The starting design was a nanobody of 117 residues, modelled against an AcrR family transcriptional regulator from Rhizomicrobium.

Target sequence: MPRTLSQEDIAEFREQACAAASRLFAERGTDGVTMRALAEVMGISPMKPYHYFRDKEEILATSVMRAFNRFVSAVEEAEKEPGSALERAYAKRRAYVAFALAEPDSYRIMFEMPYPDLNKYPELAEAVERCRWTMRRSMDALIAEGLVEGNPSTLGYVFWCSLHGPVSLYLAGKLDSEAQLETLLDLGIKGLLAGLAPAQA

Starting nanobody: QVQLVESGGGLVQAGGSLRLSCAASGITVSSYAMAWYRQDPGKQRALVARINTSDSTIYDDSVKGRFTISRDNAKNTVHLQMNSLKPEDTAVYYCNALDLAEAKEYWGQGTQVTVSS

Structure prediction before any mutation:
């Protein structure tokens, strides 16, 4: 006799589906993914994903939300570094790069693709907001220690660009080595600290 | 090898004064942004005062008007004059040198300041 699906069975399937979907979305873009294609790569019936998700938009929103939660947890753990704001910034950069290299498909769906409407997916909206706050805390700490001056939101995007540019180029195969990636990241932060330092009195 | 050695910490009554010194070797204090940080148990290091290569200074709001950072180029030392000390000034104080061009910091071993009420 068929058994009733447990909460554990539902959670396990949703996890496996999000992992497969992240790869497909990263490879094909949103328009290139169907529920049938997902079922095919998972080796299941075409109708099985509909028992767990309404449509592919819900799968994308769930996959992006889960990726953000893993990313933010890694960054928040790195933020526990007991040193200065600069030492914490380096710890967070290491966590950022480690995530991108370990989960390149997750990185792409988080930062290189448009999200579903956040008003429809409050858990995704929360994950994105939690990520935004990690960036804001870093900038506030650097400003408080007199290392940079400027609008914290704008500074956050400037520093994120200095990470995203080299990392995205590396993942696209445009850099010669991981050593070159590290060089670009190091020169980027040196240039930003020099150029954004508080004005002399 | 860069080395920073703090001295001048100790026990003092509230309202008293201490002068912290940081002797540097392997760098010239006039060529670096020099700073004092503090650390409370279980907390992250927090800036107390910085003196830039231009001699401009930055102070944490809680110490403005009470603490003065200065540089003695002849002795290759940096000082923190701590006046009107309060019990909440109790912490380990660290000397810090910032190489802005390399985005790299150097730290001393720290000196304990204890302010009794």
């Amino acid at each position: 006799m068929p058994r009733t699906l447990s909460q554990e069975d539902i959670a396990e399937f949703r996890e496996q589906a999000c992992a497969a979907a992240s790869r497909l979305f990263a490879e094909r873009g949103t328009d290139g993914v169907t529920m049938r294609a997902l079922a095919e790569v998972m080796g299941i019936s075409p109708m099985k994903p509909y028992h767990y998700f309404r449509d592919k938009e819900e799968i994308l929103a769930t996959s992006v939300m889960r990726a953000f939660n893993r990313f933010v947890s890694a960054v928040e753990e790195a933020e526990k570094e007991p040193g200065s704001a600069l030492e914490r910034a380096y710890a967070k950069r290491r966590a950022y790069v480690a995530f991108a290299l370990a989960e390149p498909d997750s990185y792409r769906i988080m930062f290189e693709m448009p999200y579903p409407d956040l008003n429809k997916y409050p858990e995704l909206a929360e994950a994105v907001e939690r990520c935004r706050w990690t960036m804001r805390r870093s900038m506030d700490a650097l400003i408080a220690e007199g290392l940079v001056e400027g609008n914290p939101s704008t500074l956050g995007y400037v520093f994120w660009c200095s990470l995203h540019g080299p990392v995205s180029l590396y993942l696209a195969g445009k850099l010669d080595s991981e050593a070159q990636l590290e060089t670009l990241l190091d020169l980027g932060i040196k240039g930003l600290l020099a150029g954004l330092a508080p004005a002399q009195a | 090898q860069v080395q920073l050695v703090e001295s001048g910490g100790g026990l003092v009554q509230a309202g008293g004064s201490l002068r912290l010194s940081c002797a540097a070797s392997g760098i010239t204090v006039s060529s670096y942004a020099m700073a004092w940080y503090r650390q409370d148990p279980g907390k992250q290091r927090a800036l107390v005062a910085r003196i830039n290569t231009s001699d401009s200074t930055i102070y944490d709001d809680s110490v403005k008007g009470r603490f003065t950072i200065s540089r003695d180029n002849a002795k290759n030392t940096v000082h923190l004059q701590m006046n009107s000390l309060k019990p909440e000034d109790t912490a380990v104080y660290y000397c810090n040198a910032l190489d802005l061009a390399e985005a790299k910091e150097y730290w001393g071993q720290g000196t304990q300041v204890t302010v009794s009420s």

Computation supplied every structure here, and every verdict on whether an edit strengthened binding, weakened it or left it alone. Residues are numbered sequentially along each chain, not by an antibody scheme.

The nanobody sat side-on, using framework as well as loops. Its Tyr37 and Leu47 lay against the target's Glu145, while its Gln44, Arg45 and Trp107 met the target's stretch from Glu79 to Arg88. CDR2 hydrogen-bonded to the target's Gln200, near the chain's end, and CDR3 rested on the helices bearing the target's Leu86, Tyr90, Lys190 and Leu193. This design served as the first lead.

The first candidate changed arginine 50 to glutamine and serine 56 to leucine, both in CDR2. Arg50 had grazed the target's Glu145 and Leu147, and Ser56 had hydrogen-bonded to its Gln200. The pair was predicted to be severely damaging, and no reliable pose emerged. Losing a positive charge near Glu145 or a polar partner for Gln200 could each have been responsible.

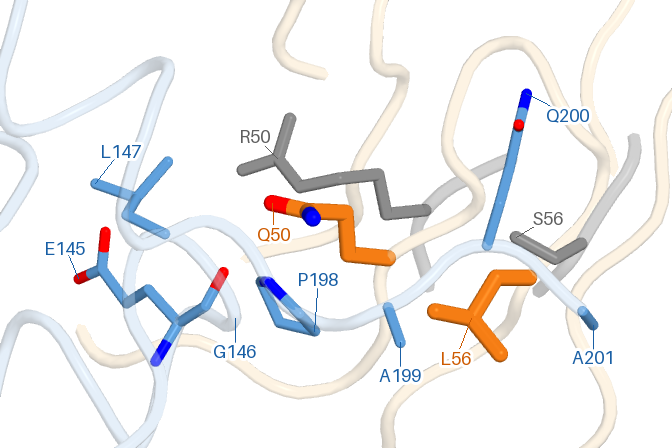
Arginine 50 to glutamine and serine 56 to leucine near the target's Glu145, Leu147 and Gln200, with old side chains gray, new ones orange and target residues blue. Throughout, dashed lines are the polar contacts of just the one model drawn; the description keeps to bonds found in a majority of the models.

The second candidate combined arginine 50 to tyrosine with serine 54 to aspartate. Arg50 had lain at the edge of the target's Glu145 and Leu147, and Ser54 had been another hydrogen-bond partner of its Gln200. The modelled interface deteriorated sharply, leaving no trustworthy placement. Both edits made CDR2 more negative, which may have suited the neighbourhood of Glu145 poorly.

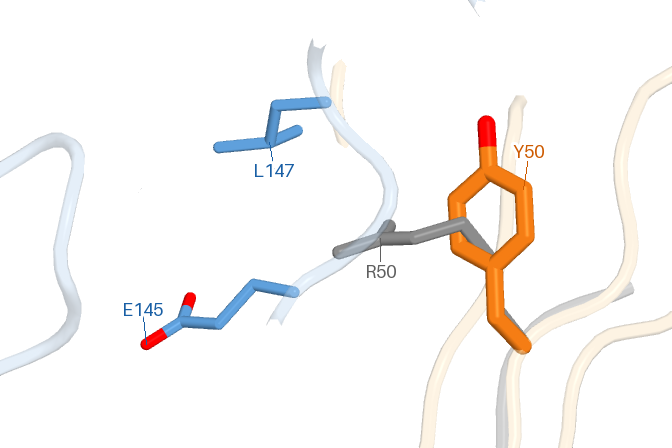
Arginine 50 to tyrosine, overlaid on the lead's pose beside the target's Glu145 and Leu147.

In CDR3, the next candidate took glutamate 102 to tryptophan and glutamate 105 to aspartate. Glu102 had formed a salt bridge with the target's Lys190. Glu105 had hydrogen-bonded to the target's Ser84 and packed against Leu86, close to the like charge of Glu87. The prediction was strongly deleterious, with no dependable pose. Tryptophan could not replace the salt bridge, and aspartate presumably kept the repulsion while offering less reach.

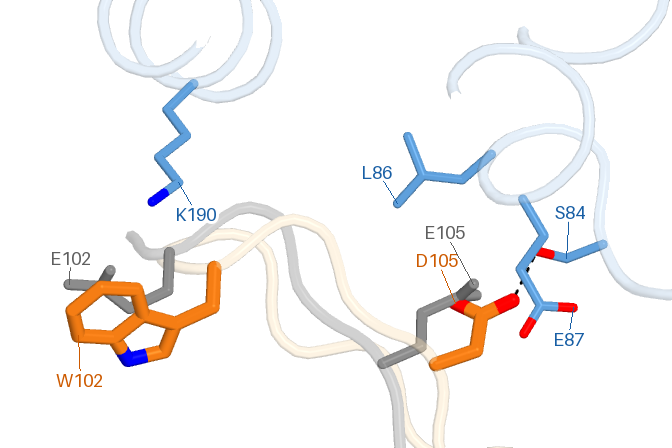
Glutamate 102 to tryptophan and glutamate 105 to aspartate, with the target's Ser84, Leu86, Glu87 and Lys190.

Leucine 98 to glutamine and leucine 100 to phenylalanine followed, also in CDR3. Leu98 had only brushed the target's Leu86 and Leu147, whereas Leu100 had packed on its Leu193. Together they were predicted to be neutral, and the lead stood. Gln98 settled against the target's Leu147, Phe100 lay on Leu147 and Ala197, and the binder's Ser54 lost its bond to Gln200. Gains and losses seem to have balanced.

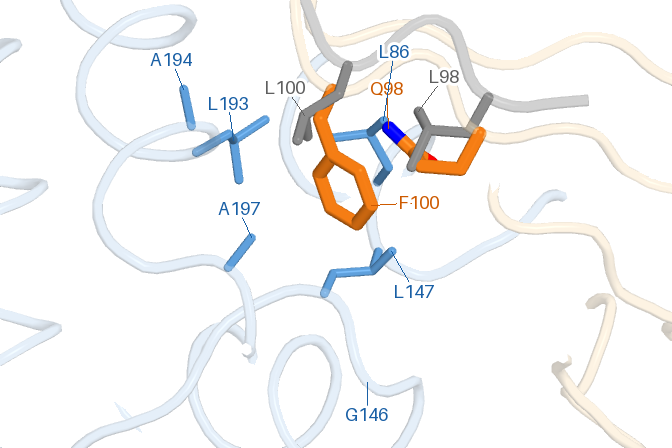
Leucine 98 to glutamine and leucine 100 to phenylalanine among the target's Leu86, Leu147, Leu193 and Ala197.

Another candidate changed glutamate 102 to aspartate and glutamate 105 to proline, replacing the partner of the target's Lys190 and the residue touching its Ser84 and Leu86. The modelled interface deteriorated. Asp102 kept the salt bridge, but Pro105 packed only on the target's Glu87. Although the binder's Trp107 gained Gly83, its Gln44 and Arg45 lost their hold on the target's Glu81 and Pro82. Proline's constrained backbone may have shifted the neighbouring framework.

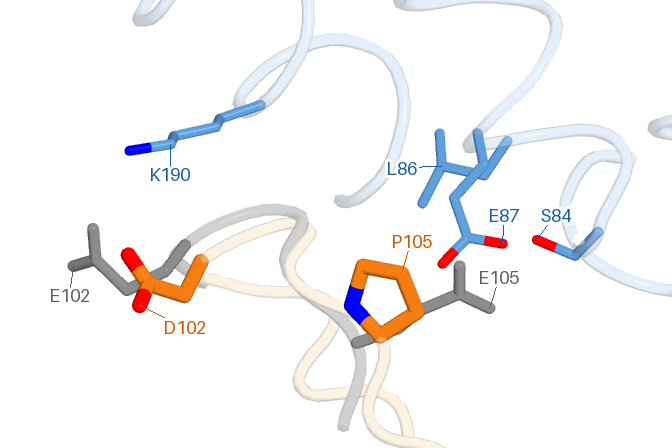
Glutamate 102 to aspartate and glutamate 105 to proline near the target's Ser84, Leu86, Glu87 and Lys190.

Next came asparagine 52 to tyrosine in CDR2 and alanine 103 to isoleucine in CDR3. Asn52 had scarcely reached the target's Gln200. Ala103 had touched the target's Lys190 and made a backbone hydrogen bond to its Tyr90. The modelled interface improved greatly, and this candidate became the current lead.

Tyr52 hydrogen-bonded to the backbone of the target's Gly146 and packed on Gln200 and Ala201. Ile103 nestled among the target's Leu86, Tyr90, Lys190 and Leu193. The binder's Ser54 and Ser56 now bonded to the backbone of Gln200, while its Leu100 left Leu193. Both larger side chains probably filled unused space, one bridging two loops and the other covering a largely hydrophobic patch, though their shares could not be separated.

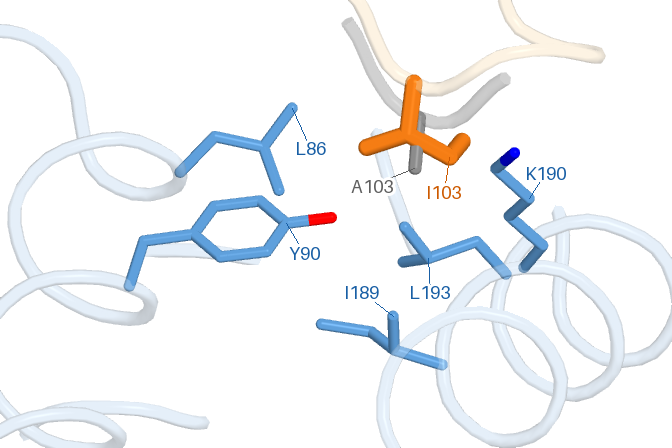
Alanine 103 to isoleucine among the target's Leu86, Tyr90, Ile189, Lys190 and Leu193.

On that background, a candidate carried arginine 50 to glutamine and glutamate 105 to glutamine. Arg50 by now hydrogen-bonded to the backbone of the target's Glu145, and Glu105 still met its Ser84 and Leu86 beside Glu87. The edits were predicted to be highly damaging, and the binder could not be placed with confidence. Any relief of repulsion at position 105 was apparently outweighed, plausibly by the loss of Arg50.

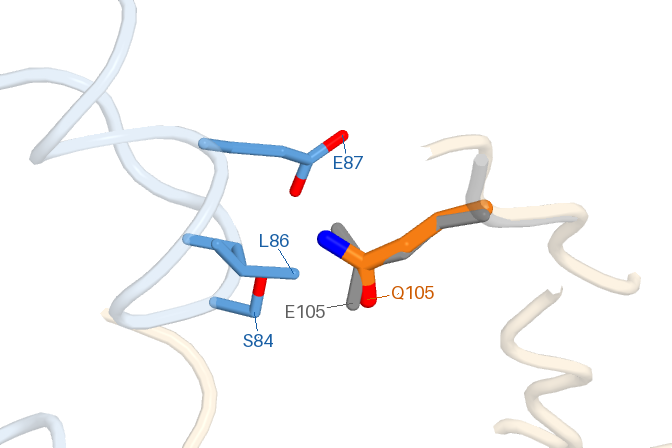
Glutamate 105 to glutamine, overlaid on the lead's pose by the target's Ser84, Leu86 and Glu87.

Tyrosine 52 to arginine was then paired with glutamate 105 to proline. Tyr52 had spanned the target's Gly146, Gln200 and Ala201, and Glu105 had engaged its Ser84 and Leu86. A steep deterioration of the modelled interface resulted. Arg52 touched only the target's Pro198, and Pro105 only Glu87. The binder's Ser54 and Ser56 lost their bonds to the Gln200 backbone, and its Arg45 again lost the bond to Pro82. Two parts of the interface appear to have loosened at once.

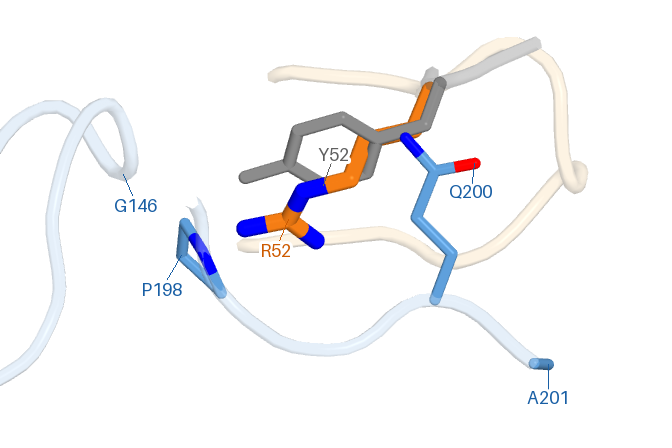
Tyrosine 52 to arginine, with the target's Gly146, Pro198, Gln200 and Ala201.

The following candidate changed tyrosine 52 to methionine and glutamate 102 to tyrosine. The old residues had supplied a hydrogen bond to the target's Gly146 and the salt bridge to its Lys190. This was predicted to be very deleterious, and no credible pose was found. Methionine lacked the ring and hydroxyl, and tyrosine the charge, so two anchors were probably removed together.

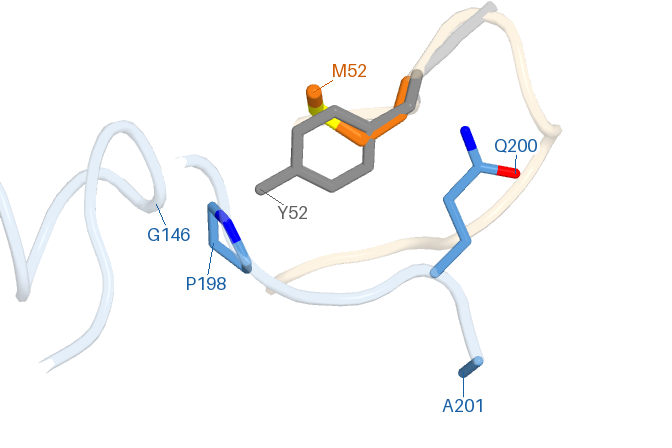
Tyrosine 52 to methionine near the target's Gly146, Pro198, Gln200 and Ala201.

Isoleucine 58 to histidine, in CDR2, came with glutamate 105 to isoleucine. Ile58 had made only glancing contact with the target's Glu145, Gly146 and Gln200, while Glu105 had bonded to its Ser84 and lain on Leu86, near Glu87. The combination was predicted to be beneficial and became the current lead.

His58 hydrogen-bonded to the backbone of the target's Ala144 and packed on Gly146. Ile105 packed on the target's Leu86 and Glu87. The binder's Trp107 gained Gly83, and its Arg45 lost the bond to Pro82. Histidine likely satisfied an exposed carbonyl at a helix end, while isoleucine offered nonpolar packing without a clash of charges. Charge removal alone was no guarantee, given the glutamine and proline candidates.

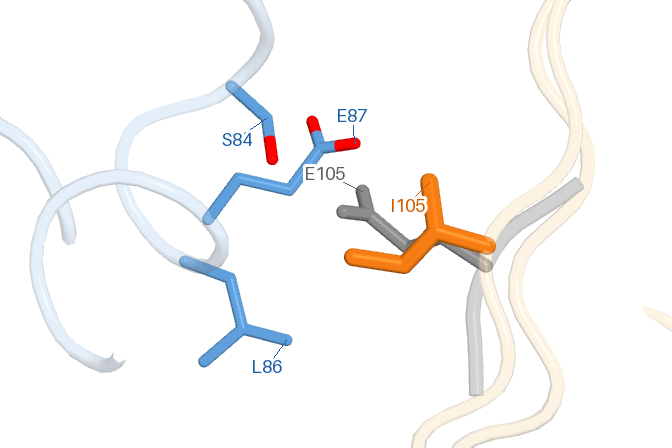
Glutamate 105 to isoleucine beside the target's Ser84, Leu86 and Glu87.

The next candidate took serine 56 to isoleucine and isoleucine 105 to phenylalanine. Ser56 had packed on the target's Gln200 and bonded to its backbone, and Ile105 had covered the target's Leu86 and Glu87. The modelled interface deteriorated markedly. Both new residues kept the same packing partners, and the binder's Gln44 gained a bond to the target's Arg88, but the hydrogen bond from position 56 disappeared. That loss or the ring's bulk may have contributed, though the contacts did not explain so large a drop.

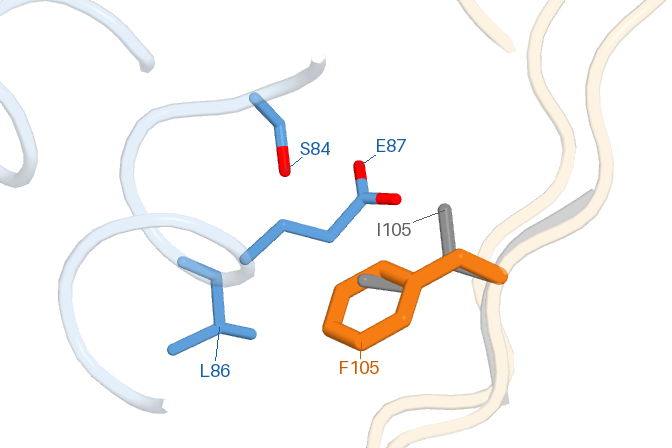
Isoleucine 105 to phenylalanine against the target's Ser84, Leu86 and Glu87.

Serine 54 to asparagine and isoleucine 103 to phenylalanine were tried together. Ser54 had bonded to the backbone of the target's Gln200, and Ile103 had sat among its Leu86, Tyr90, Lys190 and Leu193. The predicted effect was deleterious. Asn54 kept the bond and packed on Gln200, displacing or at least replacing the packing from the binder's Ser56. Phe103 reached the target's Ile189 but gave up Leu86, and the binder's Leu100 regained Leu193. A flat ring may have fitted this patch less well than isoleucine.

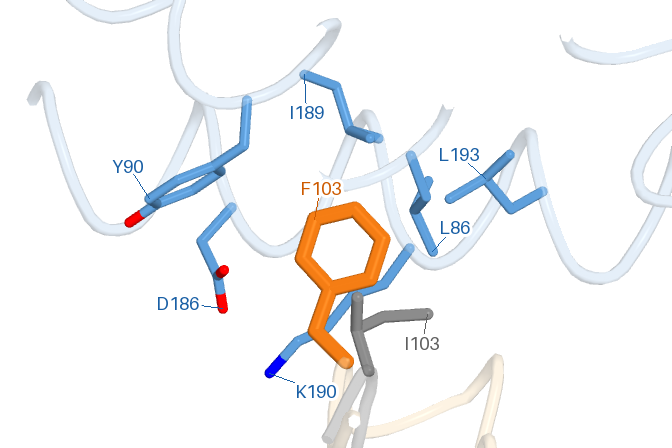
Isoleucine 103 to phenylalanine, with the target's Leu86, Tyr90, Ile189, Lys190 and Leu193.

A further candidate changed histidine 58 to arginine and leucine 98 to tryptophan. His58 had engaged the target's Ala144 and Gly146, and Leu98 had lightly touched its Leu86 and Leu147. The edits were predicted to be seriously damaging. Arg58 bonded to the backbone of the target's Ile143 instead and stayed on Gly146, while Trp98 packed on Leu147. Elsewhere some packing was gained, though the binder's Arg45 left the target's Gly83. The contacts offered little explanation, and crowding by two larger side chains was only a possibility.

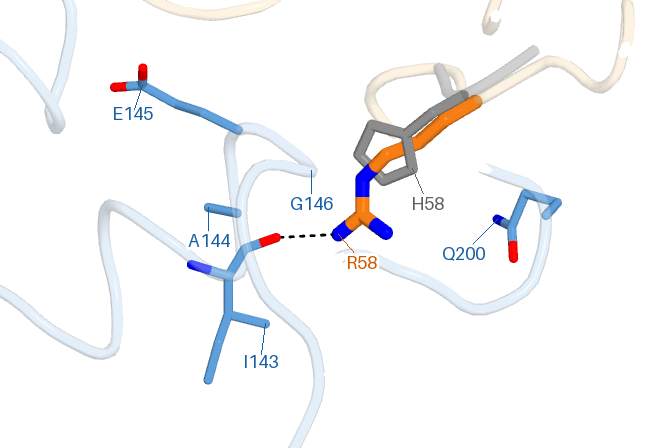
Histidine 58 to arginine along the target's Ile143, Ala144, Glu145 and Gly146.

Alanine 33 to tyrosine, in CDR1, was combined with serine 56 to asparagine. Ala33 had made no consistent contact, and Ser56 had held the target's Gln200 by packing and a bond to its backbone. The prediction was advantageous, making this the current lead.

Tyr33 packed on the target's Leu147, and Asn56 preserved both interactions with Gln200. The binder's Arg50 also closed onto Leu147, its Tyr52 onto Gly146, and its Gln44 bonded to Arg88. Fuller cover of the hydrophobic Leu147 was a plausible cause, but neither edit was tested alone.

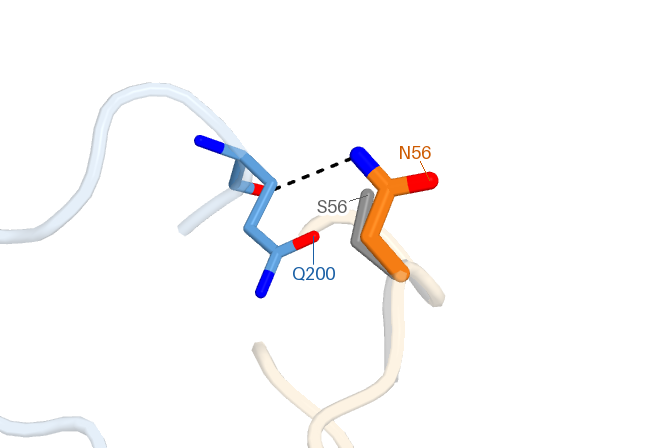
Serine 56 to asparagine next to the target's Gln200.

Tyrosine 33 to arginine and serine 54 to glycine came next. Tyr33 had rested on the target's Leu147, and Ser54 had bonded to the backbone of its Gln200. The modelled interface deteriorated substantially. Arg33 merely skimmed the target's Leu147 and Ala197, and Gly54 made no lasting contact. The binder's Tyr52 moved to Pro198, losing its packing on Gly146, Gln200 and Ala201. With less support around it, CDR2 seems to have slipped.

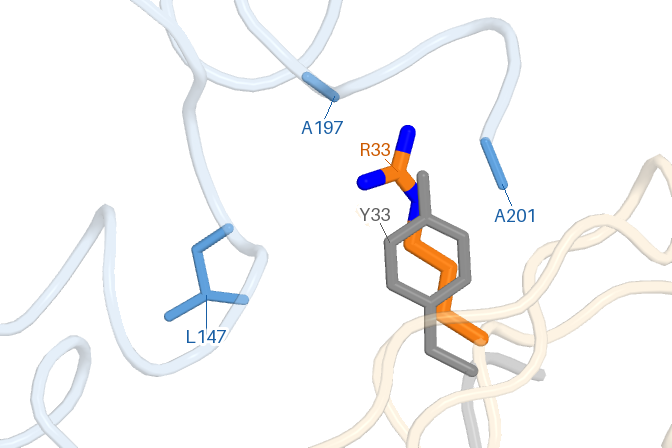
Tyrosine 33 to arginine near the target's Leu147, Ala197 and Ala201.

Another candidate changed asparagine 56 to lysine and leucine 100 to phenylalanine. Asn56 had bonded to and packed on the target's Gln200, and Leu100 had lain on its Leu193. These edits were predicted to be tolerated, without gain, so the lead was retained. Lys56 kept the packing but not the bond, while Phe100 touched the target's Leu193 and Ala197. The bond from position 56 was apparently dispensable here, or offset by the added packing.

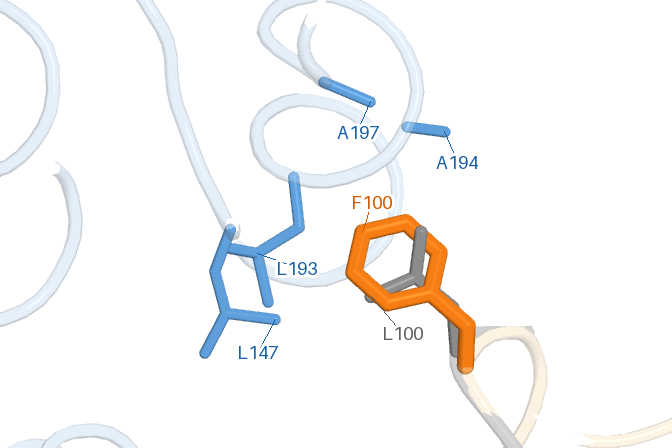
Leucine 100 to phenylalanine among the target's Leu147, Leu193, Ala194 and Ala197.

Arginine 50 to phenylalanine was then joined with isoleucine 103 to leucine. Arg50 had bonded to the backbone of the target's Glu145 and packed on Leu147, and Ile103 had occupied the patch around the target's Tyr90. The pair was predicted to be severely deleterious and gave no convincing pose. Every replacement of Arg50 had ended this way, making it the likelier cause, although leucine's different branching could also have mattered.

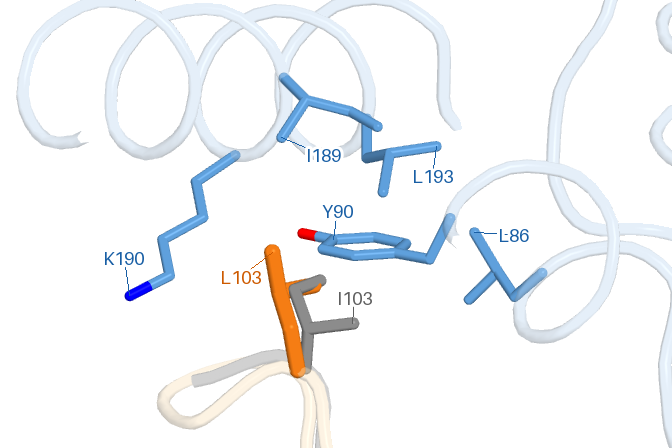
Isoleucine 103 to leucine, overlaid on the lead's pose amid the target's Leu86, Tyr90, Lys190 and Leu193.

The best design was therefore the lead carrying Tyr33, Tyr52, Asn56, His58, Ile103 and Ile105. Its interface was modelled with confidence and was predicted to be far better than the starting one.

Final nanobody: QVQLVESGGGLVQAGGSLRLSCAASGITVSSYYMAWYRQDPGKQRALVARIYTSDNTHYDDSVKGRFTISRDNAKNTVHLQMNSLKPEDTAVYYCNALDLAEIKIYWGQGTQVTVSS

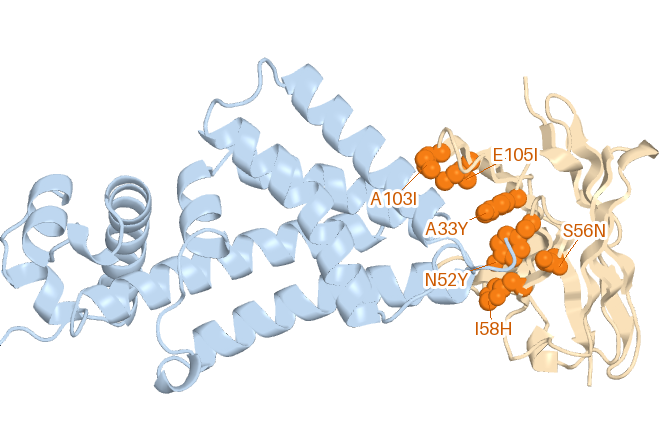
The final complex, with the target pale blue, the binder pale orange and side chains that differ from the start as orange spheres.

Because edits always came in pairs, each positional preference is an inference. Along the target's Ala144 to Leu147, the predictions favored side chains that could hydrogen-bond to exposed backbone: the binder's Arg50, Tyr52 and His58, with Tyr33 covering Leu147. Against the target's Gln200 they favored serine at binder position 54 and a polar residue at 56, preferably asparagine.

On the target's Leu86, Tyr90 and Leu193 surface, they favored isoleucine at binder positions 103 and 105, with Glu102 paired to the target's Lys190. Binder position 100 accepted leucine or phenylalanine. The framework's Tyr37, Gln44, Arg45, Leu47 and Trp107 stayed in the interface but were never varied.

The predictions argued against replacing the binder's Arg50 or Tyr52, against aromatic rings at 102, 103 or 105, and against proline at 105 or branched hydrophobic residues at 56. Arginine at 33 or 58 and tryptophan at 98 also accompanied large predicted losses, so the models rewarded a close fit more than bulk.